Target, Se29 from Alphabaculovirus (possibly a single domain of the protein): MNDVVEALTLAQIFTSLRLYHRAISCYNLAVHFFNLLKAHKQLDGSIIKMIDEKILKCVKKCQKLKNTIFINQSTKHYNQSTKQIFTLL

Starting binder, a nanobody (VHH) of 125 residues: QVQLVESGGGSVQAGGSLRLSCAASGSSSSMYMNGWFRQAPGKEREGVAALTRSKGTTYYADSVKGRFTVSLDNAKNTVYLQMNSLKPEDTALYYCAAFAANRGATHFFGFEDYWGQGTQVTVSA

The site on Se29 was largely helical, with nonpolar side chains bordered by polar and charged ones. Every structure and outcome described here came from computation, and none was measured in an experiment. Residues are numbered sequentially along each chain, without an antibody numbering scheme.

In the starting binder, CDR1 placed Tyr32 against the target's Glu6 and Thr9, and Met33 against Leu10 and Ile13. In CDR2, Tyr59 rested on target Phe14. In CDR3, Phe99 met target Thr9 and Ile13, Phe111 met Gln12, and Phe109 lay among Phe34, Leu37, Ile51 and Lys54. From the framework, Glu46 formed a salt bridge with target Arg18, and Gly47 a backbone hydrogen bond with Ser16. This design began as the current lead, and all changes were made to the binder.

## Trial 1: Positions 32 and 59

The Tyr32Phe and Tyr59Trp variant was predicted to be far less able to bind than the current lead, and was set aside. It could not be placed reliably on the target, so no new contacts could be read. Phenylalanine removed a hydroxyl near target Glu6 and Thr9, while tryptophan enlarged the ring facing Phe14. Crowding there was a possible cause, but the two changes could not be separated.

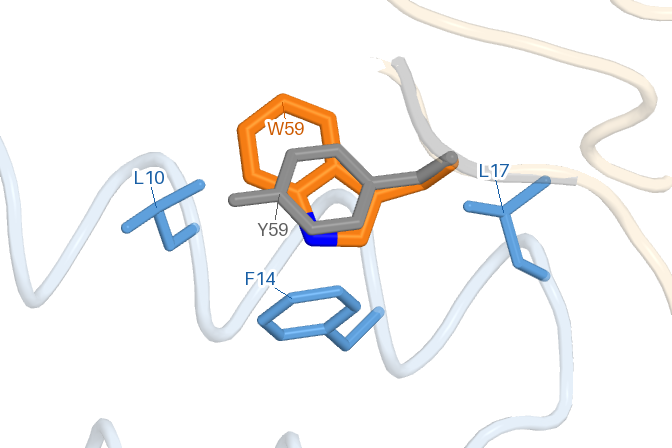
Tyr59Trp, overlaid on the earlier design's pose near target Leu10, Phe14 and Leu17, with the old side chain gray, the new one orange and target residues blue. Each close-up shows one of several predicted models, with close polar atoms joined by dashes; a bond that most other predictions lack is treated as absent in the text.

## Trial 2: Positions 32 and 59

With Tyr32Gln and Tyr59Ser, the modelled hold on the target was far looser than the current lead's. Again, no trustworthy binding arrangement emerged. Both aromatic rings had given way to polar side chains, and serine was probably too short to cover target Phe14 as tyrosine had.

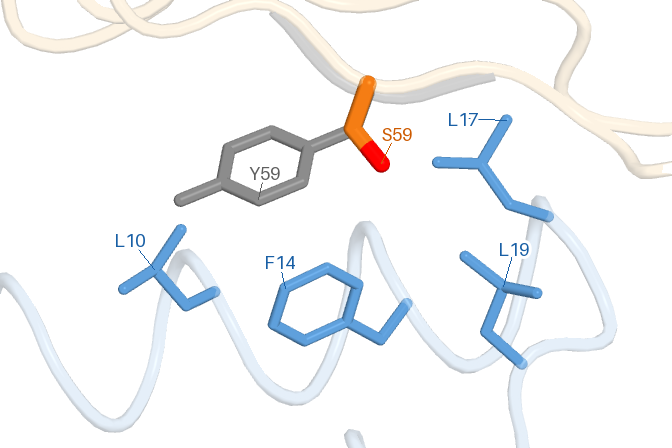
Tyr59Ser, overlaid on the earlier design's pose near target Leu10, Phe14, Leu17 and Leu19.

## Trial 3: Positions 32 and 59

When Tyr32Gln was paired with Tyr59Arg, the predicted interaction suffered greatly, and the starting design remained the current lead. The variant's position on the target was also uncertain. Arginine offered length, but would have brought a charge to the nonpolar surface around target Phe14. Since Gln32 was shared with trial 2, it could equally have explained both results.

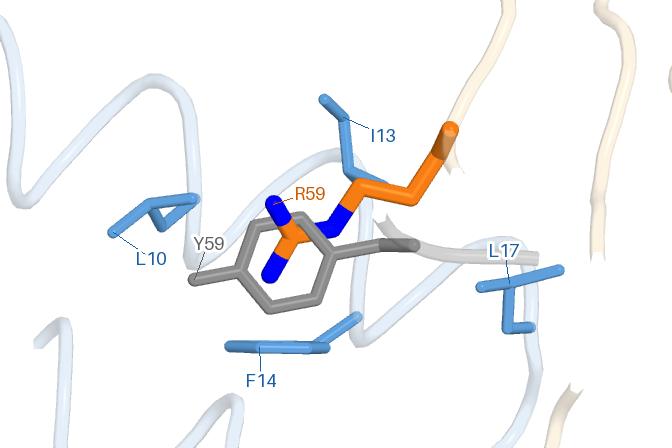
Tyr59Arg beside target Leu10, Ile13, Phe14 and Leu17.

## Trial 4: Positions 32 and 57

The combination of Tyr32Phe and Thr57Glu was computed to enhance affinity, and it became the current lead. Phe32 lay against target Glu6 and Thr9 just as tyrosine had, while position 57 in CDR2 made no lasting contact before or after. The contacts therefore did not explain the gain. Because Phe32 was acceptable here, however, Trp59 became the likelier cause of the loss in trial 1.

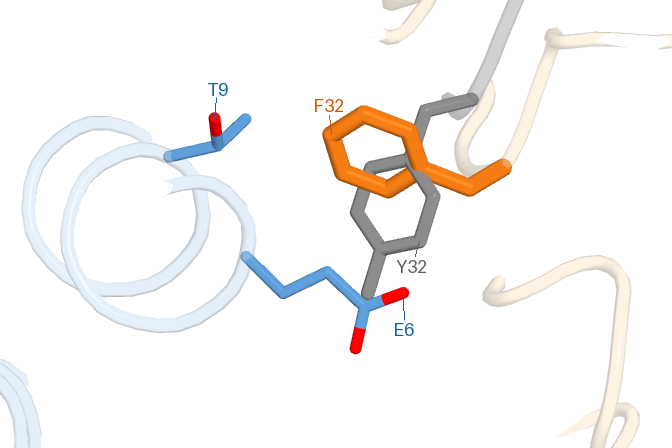
Tyr32Phe beside target Glu6 and Thr9.

## Trial 5: Positions 101 and 111

Predicted binding of the Ala101Tyr and Phe111Leu variant was stronger than that of the current lead, so both changes were carried forward. Ala101 had made no sustained contact, whereas tyrosine reached target Asn2, Val5 and Glu6 and hydrogen-bonded to Glu6. At position 111, leucine exchanged the old contact with polar Gln12 for one with nonpolar Val5. Either change might have helped by covering more of the start of this target helix.

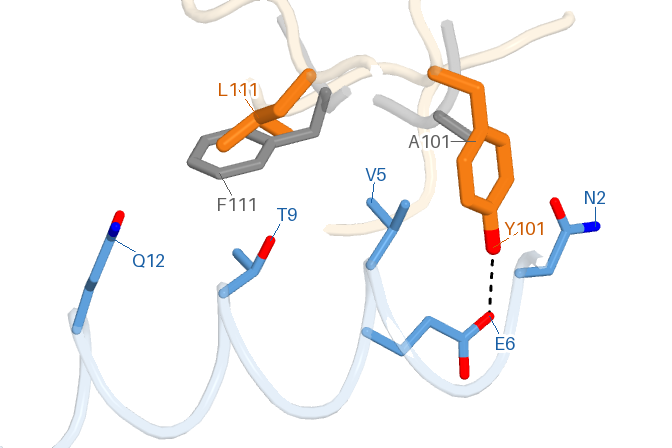
Phe111Leu and Ala101Tyr with target Asn2, Val5, Glu6, Thr9 and Gln12.

## Trial 6: Positions 32 and 101

Phe32Tyr with Tyr101Glu was expected to leave the binder less able to bind, and the current lead stayed. Tyr32 kept the ring's contacts with target Val5, Glu6 and Thr9 and added a hydrogen bond to Thr9. Glu101 still touched Asn2 and Val5 but lost Glu6, hydrogen bond included. Repulsion between the two glutamates may have contributed, and the new bond did not secure a gain for the pair.

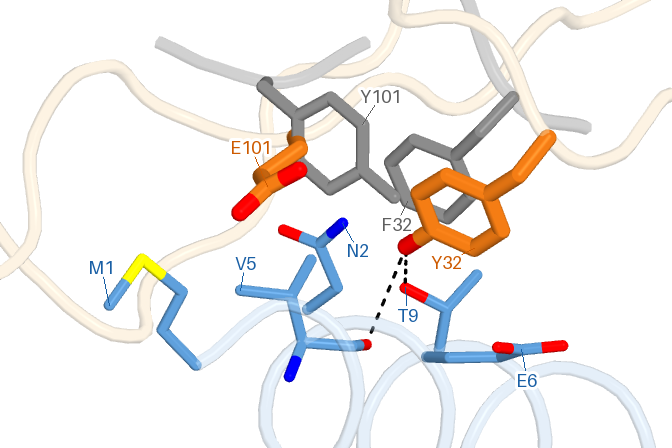
Phe32Tyr and Tyr101Glu with target Asn2, Val5, Glu6 and Thr9.

## Trial 7: Positions 99 and 111

Judged against the current lead, the Phe99Tyr and Leu111Pro variant had a firmer predicted hold, and it took over as the current lead. Tyr99 preserved the packing on target Thr9 and Ile13, while Pro111 kept Val5 and added Thr9. Proline's compact ring may have fitted the helix closely or stiffened CDR3. The gain came even though binder Met33 lost target Ile13 and binder Phe109 lost target Leu37.

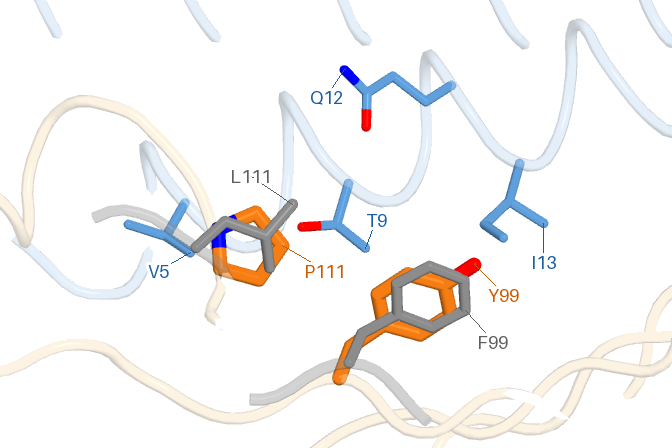
Phe99Tyr and Leu111Pro with target Val5, Thr9, Gln12 and Ile13.

## Trial 8: Positions 102 and 106

Asn102Ser and Thr106Ser left the modelled interaction essentially unaffected and were not kept. Neither CDR3 position touched the target consistently, before or after, although binder Phe109 gained a contact with target Val4. Exchanging small polar side chains away from the interface apparently mattered little.

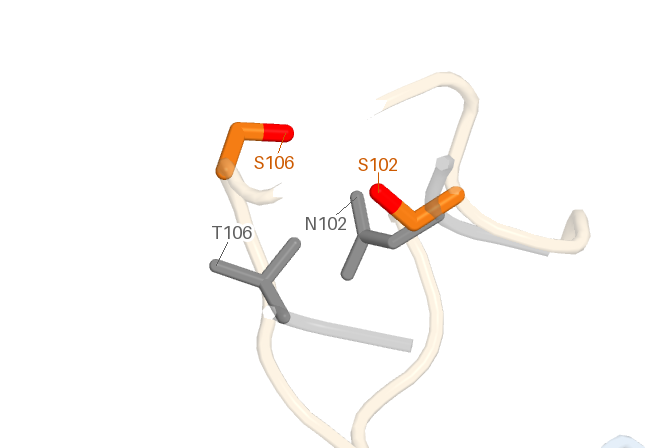
Asn102Ser and Thr106Ser, with no target residue near enough to be drawn.

## Trial 9: Positions 99 and 110

Tyr99Pro together with Gly110Asp was classed as strongly affinity-reducing in the prediction, and the current lead stood. Pro99 retained target Thr9 but no longer reached Ile13, which binder Met33 picked up. Gly110 had only grazed target Val5, whereas aspartate formed a salt bridge with Lys54. Losing the aromatic ring, or restricting the loop backbone at either position, may have cost more than the charge pair supplied.

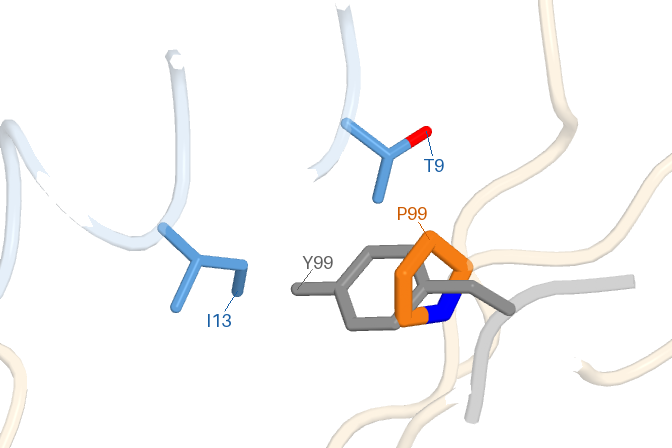
Tyr99Pro beside target Thr9 and Ile13.

## Trial 10: Positions 33 and 107

The Met33Ile and His107Arg variant was predicted to bind far more weakly than the current lead, and was dropped. Methionine had spanned target Thr9 and Leu10, but the shorter, branched isoleucine met only Leu10. Arg107 gave up histidine's contact with target Met1 and found no stable replacement. Binder Phe109 also lost target Met50, so thinner packing in several places was a plausible explanation.

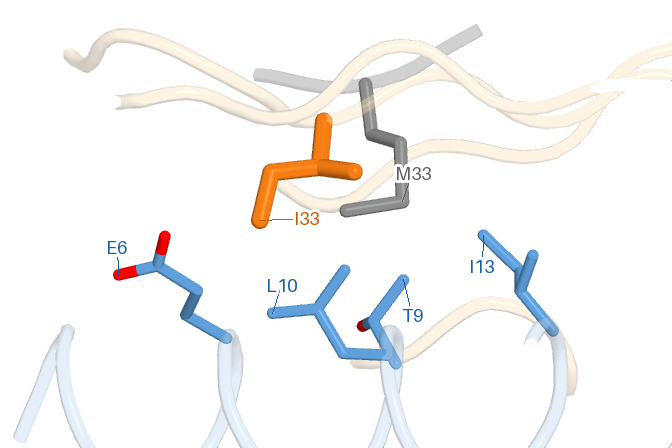
Met33Ile with target Glu6, Thr9, Leu10 and Ile13.

## Trial 11: Positions 101 and 108

With Tyr101His and Phe108Tyr, the binder was expected to be about as able to bind as the current lead, which was retained. Tyr101 had rested on target Asn2 and Glu6, hydrogen-bonding to Glu6; histidine bonded to both and also touched Val5. Tyr108 lost phenylalanine's packing on target Met1 and Leu37. Meanwhile, binder Met33, His107 and Phe109 gained target Ile13, Met50 and Met1, respectively. Gains and losses may have cancelled.

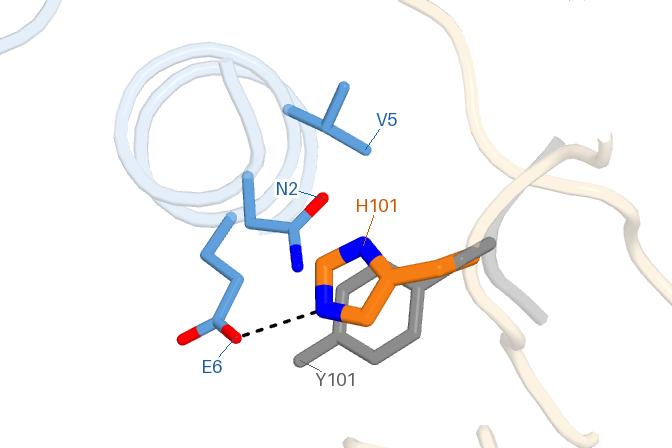
Tyr101His beside target Asn2, Val5 and Glu6.

## Trial 12: Positions 99 and 109

Tyr99Asp and Phe109Tyr gave a far looser computed hold than the current lead's and were discarded. The model could not settle on a credible complex. In the current lead, Tyr99 covered target Thr9 and Ile13, while Phe109 lay against Met50 and Lys54, with a backbone hydrogen bond to Lys54. Aspartate's charge would have suited Ile13 poorly, and the added hydroxyl might have been awkward near Met50, but neither effect was isolated.

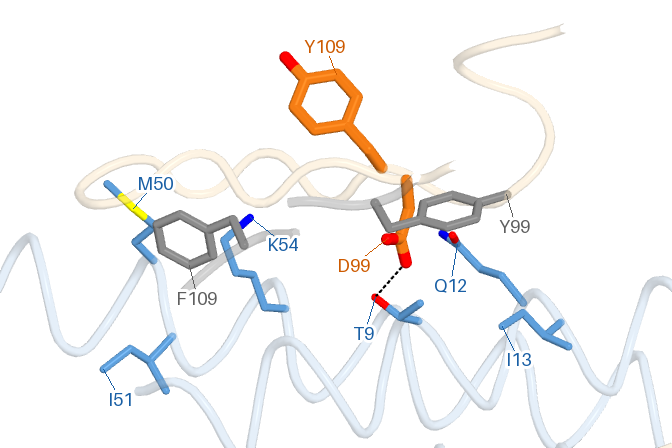
Tyr99Asp and Phe109Tyr with target Thr9, Ile13, Met50, Ile51 and Lys54.

## Trial 13: Positions 32 and 101

The modelled interaction suffered heavily with Phe32Tyr and Tyr101Ser, leaving the current lead in place. Tyr32 again kept its packing and hydrogen-bonded to target Thr9. Ser101 merely brushed target Asn2 and Val5 and lost Glu6 altogether. Serine had a hydroxyl, but presumably lacked the reach and surface of tyrosine. As in trial 6, a cost from Tyr32 could not be excluded.

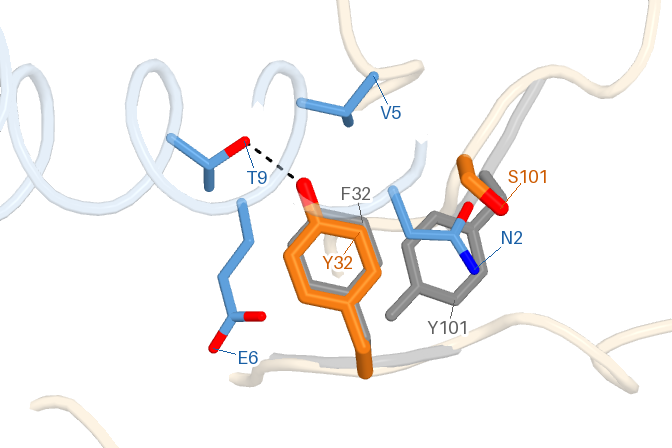
Phe32Tyr and Tyr101Ser with target Asn2, Val5, Glu6 and Thr9.

## Trial 14: Positions 99 and 101

The Tyr99Phe and Tyr101Phe variant was predicted to be roughly affinity-neutral and was not adopted. Phe99 still covered target Thr9 and Ile13, and Phe101 lay on Asn2, Val5 and Glu6 without a hydrogen bond. Elsewhere, binder Phe108 traded target Met1 for Met50, Phe109 gained Met1, and Met33 regained Ile13. The rings thus seemed to matter more than their hydroxyls, which also hinted that Pro111 had contributed to the gain in trial 7.

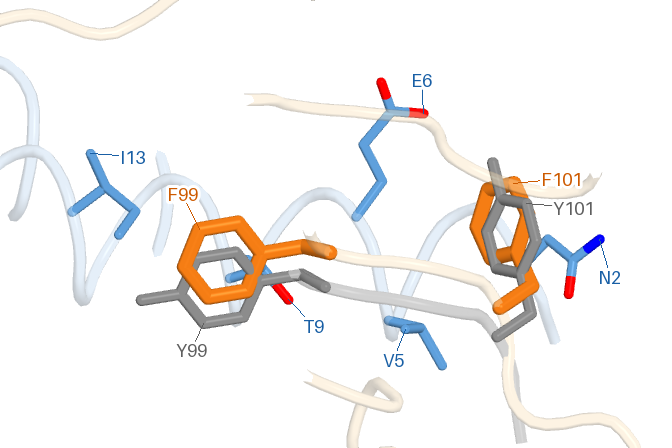
Tyr101Phe and Tyr99Phe with target Asn2, Val5, Glu6, Thr9 and Ile13.

## Trial 15: Positions 101 and 110

For Tyr101Val with Gly110Leu, computed binding was weaker than that of the current lead, and neither change was kept. Val101 contacted only target Val5, abandoning Asn2 and Glu6, and Leu110 skimmed Val5 much as glycine had. Binder Phe37 and Phe108 lost target Ile13 and Met1, respectively, which passed to Met33 and Phe109. Nonpolar character alone apparently could not replace a ring at position 101, though losing Gly110 may also have hurt.

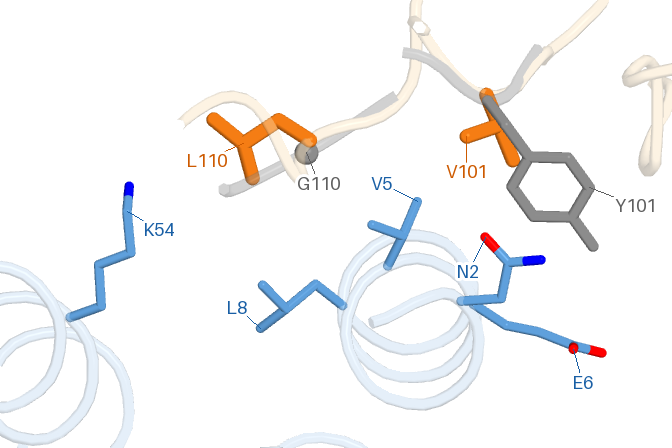
Tyr101Val and Gly110Leu with target Asn2, Val5, Glu6, Leu8 and Lys54.

## Trial 16: Positions 107 and 108

His107Trp and Phe108Trp were predicted to leave the binder about equally able to bind, so the current lead was unchanged. Trp107 maintained the contact with target Met1, while Trp108 moved from Met1 and Leu37 to Ile47 and Ile51. This region seemed to accept larger rings, exchanging one nonpolar patch for another without a net benefit.

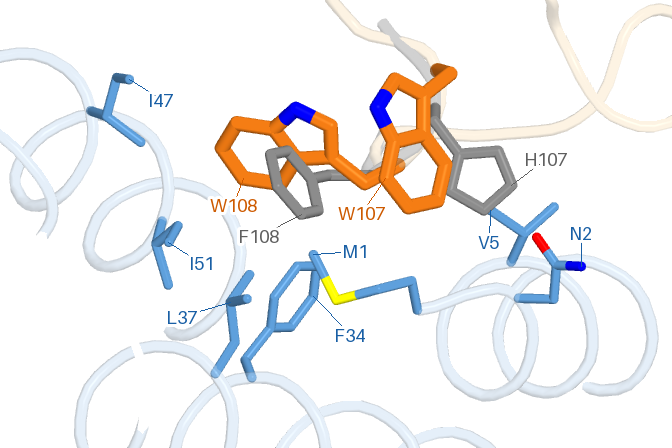
Phe108Trp and His107Trp with target Met1, Phe34, Leu37, Ile47 and Ile51.

The best design overall came from trial 7. It carried Tyr32Phe, Thr57Glu, Phe99Tyr, Ala101Tyr and Phe111Pro relative to the start, and was predicted to bind far better, with a confidently modelled interface.

Final binder: QVQLVESGGGSVQAGGSLRLSCAASGSSSSMFMNGWFRQAPGKEREGVAALTRSKGETYYADSVKGRFTVSLDNAKNTVYLQMNSLKPEDTALYYCAAYAYNRGATHFFGPEDYWGQGTQVTVSA

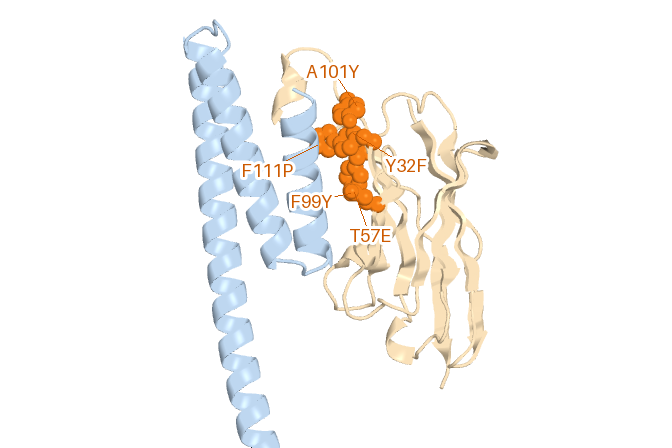
The whole final complex, with the target pale blue, the binder pale orange and side chains that differ from the start shown as orange spheres.

Taken together, the predictions favored a binder that laid rings and nonpolar side chains along the first helix of Se29. They supported phenylalanine at binder position 32 over target Val5, Glu6 and Thr9, methionine at 33 over Thr9 and Leu10, and tyrosine at 59 against Phe14. They favored tyrosine or phenylalanine at 99 over Thr9 and Ile13, tyrosine, phenylalanine or histidine at 101 over Asn2 and Glu6, and proline at 111 over Val5 and Thr9. Binder Phe37 on target Ile13 and the backbone bond from Gly47 to Ser16 supplied framework support.

Around target Met1, Leu37, Met50 and Lys54, the predictions favored rings at binder positions 107 to 109, with some freedom of size at 107 and 108. They argued against replacing Tyr59 or Gly110, removing the ring at 99 or 101, or introducing Ile33, Arg107 or Tyr109, although each warning rested on paired changes. An added hydrogen bond or salt bridge did not rescue the predicted binding of variants that had also given up an aromatic contact with the helix.